Client: What is the target, and where does the binder sit?

Consultant: It is a bacterial tetratricopeptide repeat (TPR) protein, possibly just one domain of it. The binder, a nanobody, sits on a mostly helical surface that mixes hydrophobic and charged side chains.

Client: Here are the sequences, numbered sequentially rather than by an antibody scheme.

Target: MVTHSSPILTTGTEKEQGDTHGRVDHGSLGTSLHFLGSCLWSVGKYDEARPWFERAVTEAEQGDTHGRVDHGSLKSSLRTLAVCYRRLGRLDDTMKLEERISRI

Starting nanobody: EVQLVESGGGLVQPGGSLRLSCTASGMIFNIEFMGWYRQAPGNQRELAATINSDGKGYYADSVKGRFTISRDKNTVYLQMNSLKPEDTAVYYCHLILDLSGFRFSEYWGQGTQVTVSS

Folding the sequences together gives this model.
Amino acid sequence: MVTHSSPILTTGTEKEQGDTHGRVDHGSLGTSLHFLGSCLWSVGKYDEARPWFERAVTEAEQGDTHGRVDHGSLKSSLRTLAVCYRRLGRLDDTMKLEERISRI
Amino acid sequence: EVQLVESGGGLVQPGGSLRLSCTASGMIFNIEFMGWYRQAPGNQRELAATINSDGKGYYADSVKGRFTISRDKNTVYLQMNSLKPEDTAVYYCHLILDLSGFRFSEYWGQGTQVTVSS
């Protein structure tokens, strides 16, 4: 079950949400997406978890409302995605992510 | 913490066989993957073979058909047959633990040398 209703808040104004350079905390969004992927993972739906882990990484790369990236969280998200690719047999993608993790 | 102890490396002639083993000890929880990376001099470390928690093995193309990975509880084995000089490398045991269902951690062994030469 997906839940939301969390206000994104901040500066953006109500109605025209999301299309005017409002600052988004991508780190928090990434954490939420990671959680969704992990829930699917925990019931063995590895291929279904994959797109959520991919989005979690993409969001974590963009950082908080000030563009600041939490490298620990990014590294954790990348490791999770690498584990996911490994279980799906995508070893080349796994090794690319592992090389990237080693540089962080 | 967690320790990985590899054994079974050595010198062998081309075409020969070796069997590596690695035992994980310490605070071992849910093992998601155990496996082997290898690193030849001057190269990046690369995955050779890994086995998941369901017992399914995954292999680099360079070793398929020649290497077989298996696992018994906290010990992983790599049977290496038809060895070639290009298999010469330090082989590192690799462990991925699933912590609390939402995070993974990894650990590395100290490495064991495999040398394939006449």

Consultant: Every structure and binding change we discuss is a computed prediction, unconfirmed by measurement. Each mutant is compared with the working design, the best so far.

Client: What is the verdict on I96L, in CDR3?

Consultant: Strongly detrimental, by prediction. The binder's I96 rests against target V83, and with leucine no reliable binding pose emerges. Both are equally large, so the position of the branch probably matters.

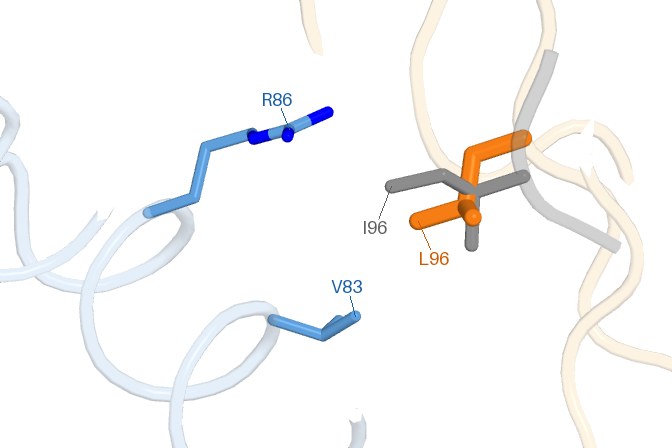
I96L beside target V83 and R86, with the old side chain gray, the new one orange and target residues blue. The close-ups each come from a single predicted structure, whose polar contacts are dashed; some don't hold up in repeat predictions, and the text doesn't count them.

Client: Is Y58F+F104I a downgrade?

Consultant: Yes, a predicted downgrade. In CDR2, F58 keeps target G89 and L91 but loses the tyrosine's packing and backbone hydrogen bond with R87. In CDR3, F104 lay against target W41, T80 and V83, whereas isoleucine only grazes the last two. The binder's F102 also loses its backbone hydrogen bond to target H34. Either mutation could be responsible.

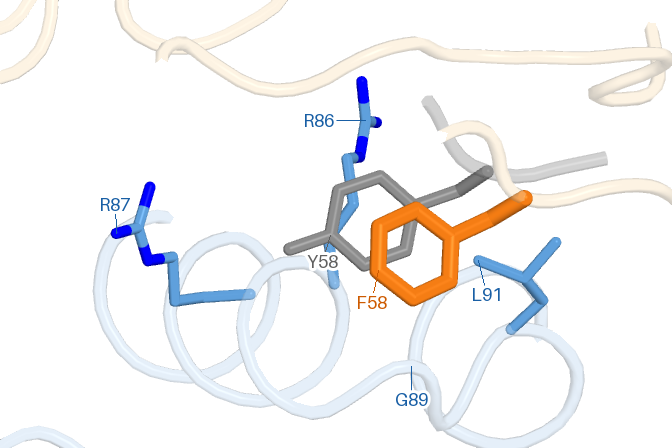
Y58F with target R86, R87, G89 and L91.

Client: Is Y58L+F102R worth synthesizing for tighter binding?

Consultant: Probably not; predicted binding looks unchanged. L58 lets go of target R87 but still covers G89 and L91. In CDR3, R102 keeps the backbone bond to target H34 and contact with F35, losing S38. The tyrosine's hydrogen bond seems dispensable, though the mutations could offset each other.

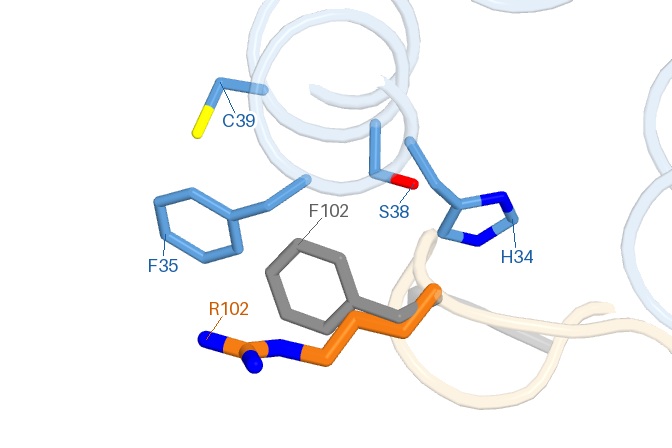
F102R with target H34, F35, S38 and C39.

Client: What is the net effect of Y58V?

Consultant: A net loss in modelled binding. Of the tyrosine's target partners, R87, G89 and L91, valine retains only L91. It is probably too short to cover the loop at G89, which leucine still reaches.

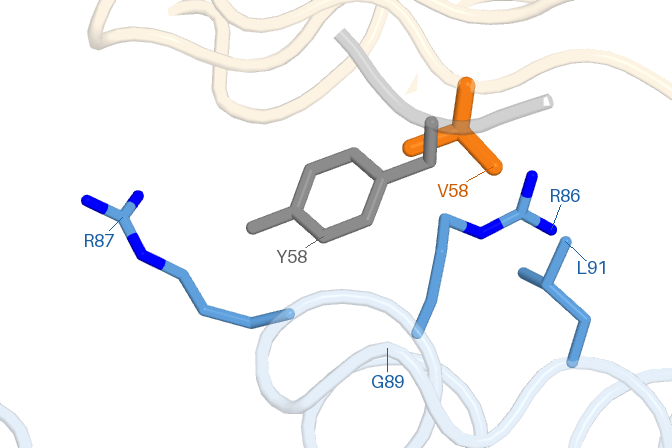
Y58V with target R86, R87, G89 and L91.

Client: Does T50I+Y58F leave binding intact?

Consultant: No, it is predicted to impair binding severely, leaving no dependable pose. In CDR2, T50 sat against target R86, and Y58 bonded to the R87 backbone. Both hydroxyls disappear, and isoleucine may crowd the arginine, but their effects cannot be separated.

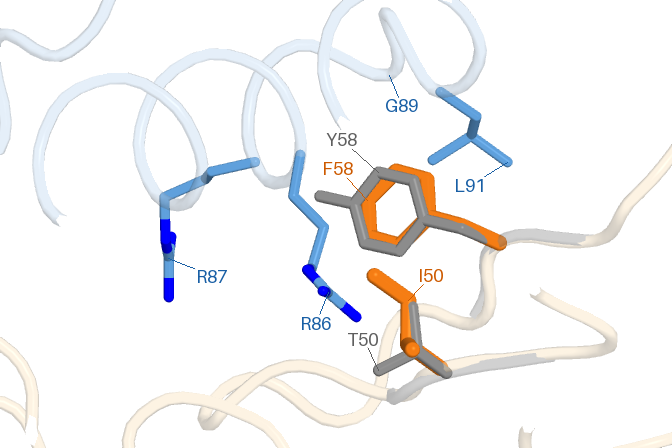
T50I+Y58F laid onto the earlier design's pose, with target R86, R87, G89 and L91.

Client: Would ordering T50S give me a better binder?

Consultant: No, an equivalent one is expected. Serine barely reaches target R86, which threonine leaned on. The methyl group apparently adds little when a small polar side chain remains.

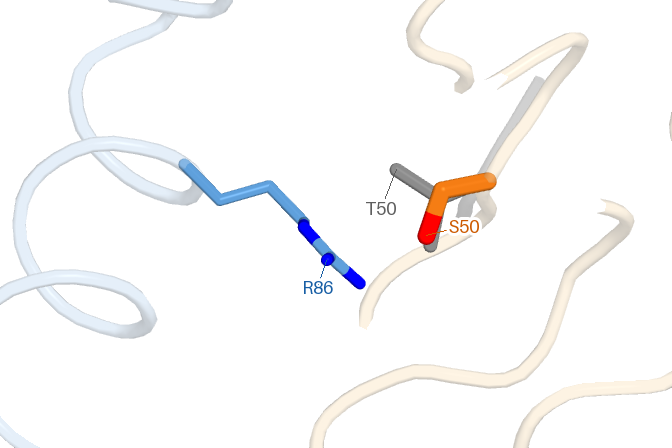
T50S beside target R86.

Client: Your verdict on T50V+D54V?

Consultant: Highly detrimental in the model, with no trustworthy pose. V50 puts a methyl in place of the hydroxyl near target R86, while V54, also in CDR2, removes a salt bridge to target R87. Either could hurt, since both set greasy groups beside charged arginines.

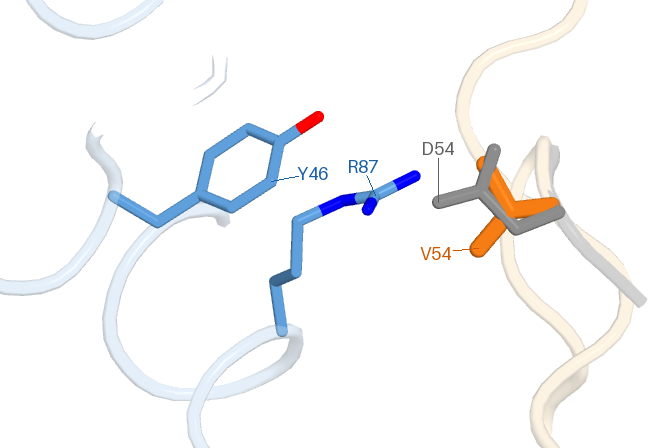
D54V laid onto the earlier design's pose, with target Y46 and R87.

Client: Should Y59G count as a downgrade?

Consultant: Yes, a large predicted one, without a convincing pose. The binder's Y59 only brushes target L91, so contacts don't explain this. Glycine may loosen the end of CDR2 that supports its neighbor Y58.

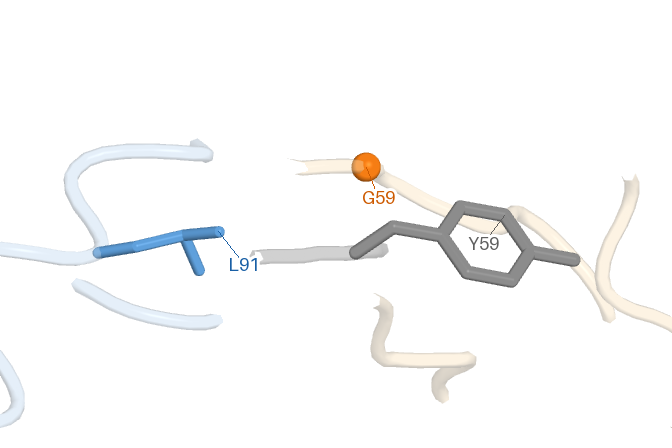
Y59G near target L91.

Client: Is T50A+S53Y worth making?

Consultant: No, it is expected to bind far worse, and no pose is credible. Alanine trims the side chain touching target R86. Tyrosine replaces a small CDR2 serine that hydrogen-bonds to target R87. Lost polar contact or added bulk could explain it, but neither mutation is isolated.

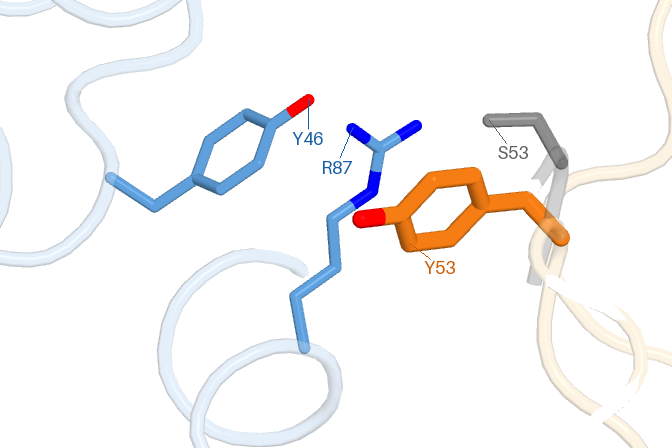
S53Y with target Y46 and R87.

Client: What does T50E do to binding overall?

Consultant: The prediction is a net loss. Glutamate keeps the packing on target R86 and even adds a salt bridge to it. Perhaps fitting a longer, charged side chain there and stripping away its water costs more than the pairing returns.

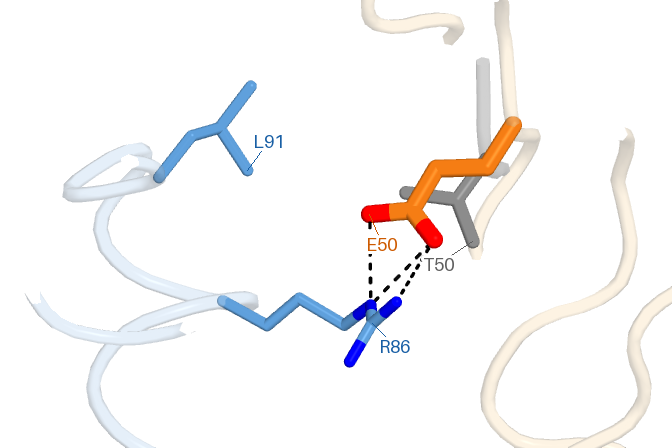
T50E with target R86 and L91.

Client: Does binding survive E32D?

Consultant: No, computed binding suffers badly, and no reliable pose remains. E32, in CDR1, forms a salt bridge with target R87. Aspartate has the same charge but is a carbon shorter, suggesting that reach matters.

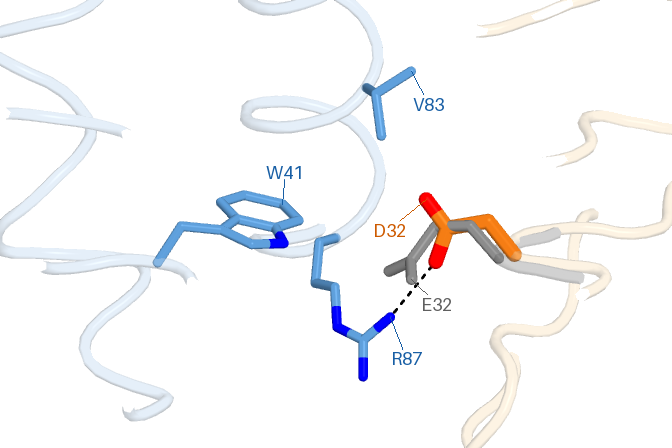
E32D with target W41, V83 and R87.

Client: Would F33L give me a better binder?

Consultant: Yes, a much better one by prediction, and it becomes the working design. This CDR1 leucine touches the same target residues as phenylalanine: V83, R86 and R87. Around it, binder E32 gains packing on target W41, framework L47 on target R86, and binder N52 bonds to the target's R87 backbone, while binder Y58 loses that bond. The smaller side chain probably lets the surfaces settle together better.

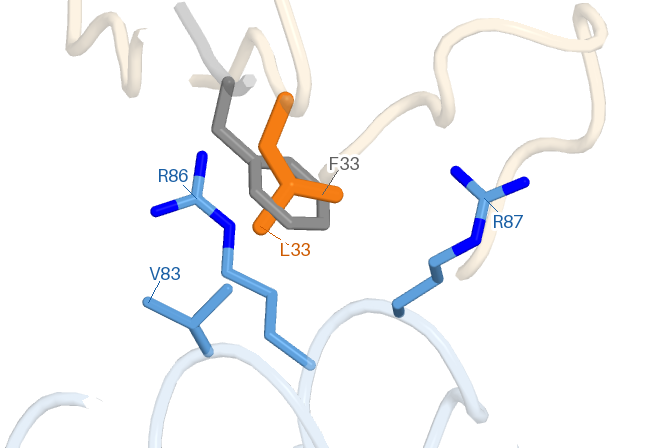
F33L with target V83, R86 and R87.

Client: What is the verdict on G35W+I96H?

Consultant: Strongly detrimental, as modelled; no pose can be trusted. The binder's G35, in CDR1, scarcely touches target R86 and may have no room for tryptophan. Histidine puts a polar ring where I96 met hydrophobic target V83. Either might be enough.

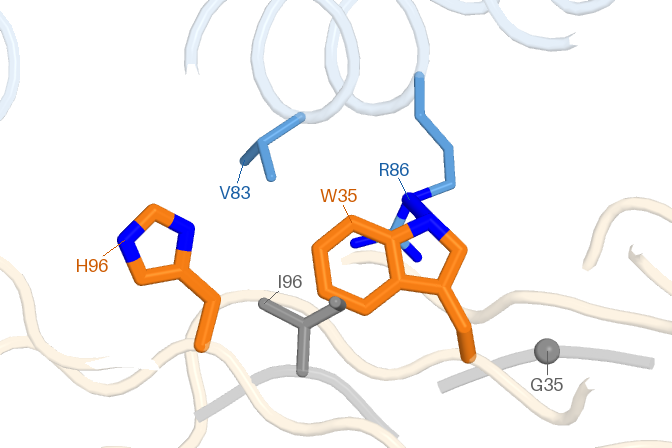
G35W+I96H with target V83 and R86.

Client: Is F102R by itself a step down?

Consultant: Yes, a steep predicted drop, with no dependable pose. The binder's F102 now lies on target F35 and S38. Arginine was tolerated alongside Y58L, before F33L, so its effect seems to depend on the rest of the binder. The contacts don't reveal why.

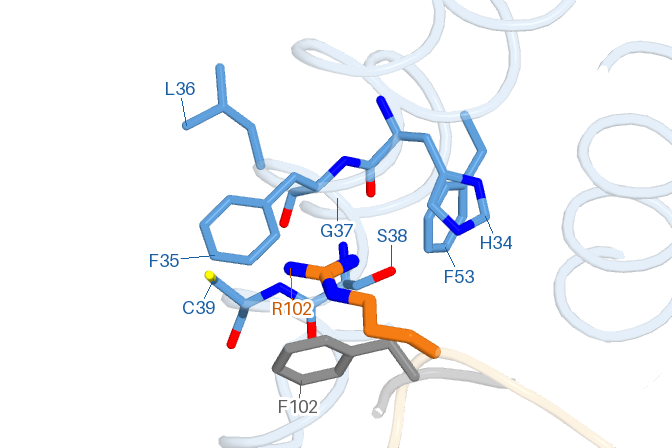
F102R laid onto the earlier design's pose, with target H34, F35, S38, C39 and F53.

Client: Is E32T worth synthesizing?

Consultant: No, it is predicted to bind far worse. Glutamate touched target W41 and paired with R87, whereas threonine holds no lasting contact. The pose shifts, and binder N52 loses its bond to the target's R87 backbone. As with aspartate, the side chain is probably too short, and now uncharged too.

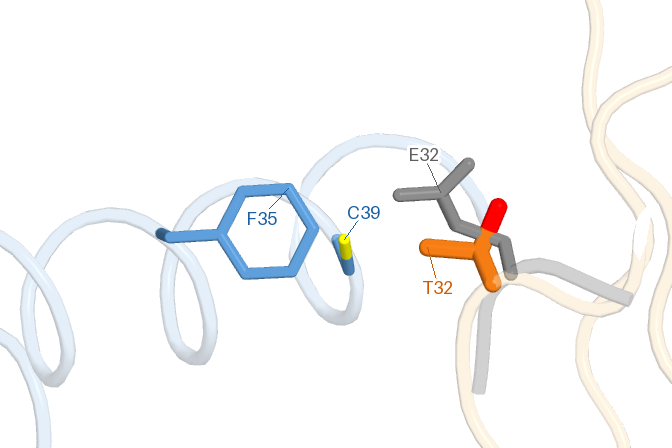
E32T, with the old binder laid onto the new pose, near target F35 and C39.

Client: What is the net effect of F102A+E106Q?

Consultant: A net gain in predicted binding, so both mutations join F33L in the working design. Alanine gives up target F35, keeps S38 and picks up W41, perhaps letting CDR3 lie closer. In the same loop, E106 only skimmed target R79, and glutamine has no persistent contact. Neither mutation can take the credit alone.

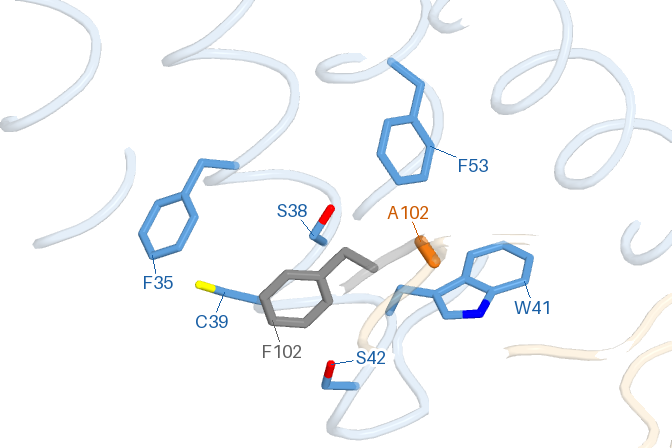
F102A with target F35, S38, C39, W41, S42 and F53.

Client: Does L33Y+T50F leave binding intact?

Consultant: No, the model has it badly impaired, without a credible pose. L33 nestled against target V83, R86 and R87, while T50 by now hydrogen-bonds to target R86 and touches L91. Two rings may overfill the space around R86, and phenylalanine cannot keep that bond. The blame cannot be divided.

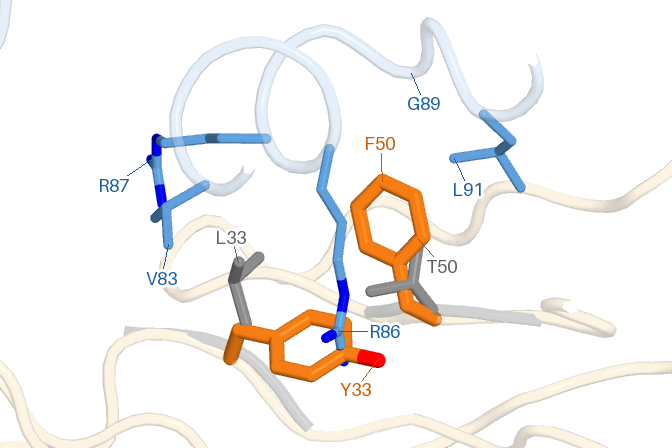
L33Y+T50F laid onto the earlier design's pose, with target V83, R86, R87, G89 and L91.

Client: Would ordering F104H get me a better binder?

Consultant: No, a worse one is expected. Phenylalanine spans target W41, T80 and V83, but histidine keeps only V83. Binder E32 also leaves target W41, L33 leaves target V83, and S53 loses its bond to target R87, while binder D61 approaches the like-charged target D92. A smaller, polar ring seems to seat poorly on this largely hydrophobic patch, unsettling other contacts.

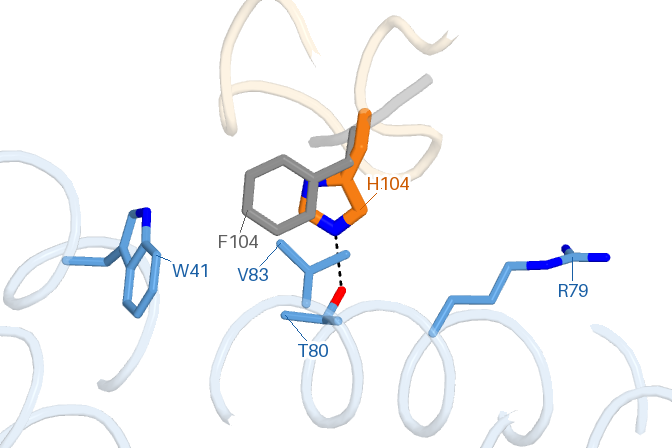
F104H with target W41, R79, T80 and V83.

Client: Which design comes out best?

Consultant: F33L+F102A+E106Q, which has a confidently modelled interface and is predicted to bind far better than the start.

Its sequence: EVQLVESGGGLVQPGGSLRLSCTASGMIFNIELMGWYRQAPGNQRELAATINSDGKGYYADSVKGRFTISRDKNTVYLQMNSLKPEDTAVYYCHLILDLSGARFSQYWGQGTQVTVSS

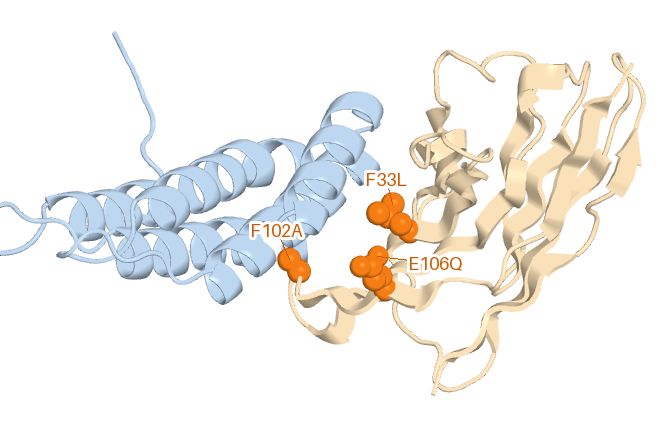
The whole final complex, with the target pale blue, the binder pale orange and side chains that differ from the start as orange spheres.

Client: So what does this target want from a binder?

Consultant: The predictions favor polar partners around its arginines and well-fitted hydrophobic side chains beside them. Target R87 takes salt bridges from binder E32 and D54 and hydrogen bonds from N52 and S53, with the full length of glutamate preferred at 32. Target R86 takes hydrogen bonds from binder Y37, T50 and H94, and position 50 does best with a small hydroxyl side chain.

Around target V83 and W41, the preferred binder residues are leucine at 33, isoleucine at 96 and phenylalanine at 104. Alanine suits 102, at least together with Q106. Binder position 58 seems to need enough length to cover target G89 and L91, more than it needs a hydroxyl. The framework contributes too, though it was never varied: L47 lies on target L91 and M95, while Y37 and Q44 bond to target E98 and E99, respectively.

The predictions argue against shortening the binder's E32, replacing I96 even with leucine, glycine at 59, glutamate at 50, histidine at 104, and arginine at 102 once L33 is present. Extra bulk near the target's arginines also looks risky, though that evidence comes mostly from paired mutations.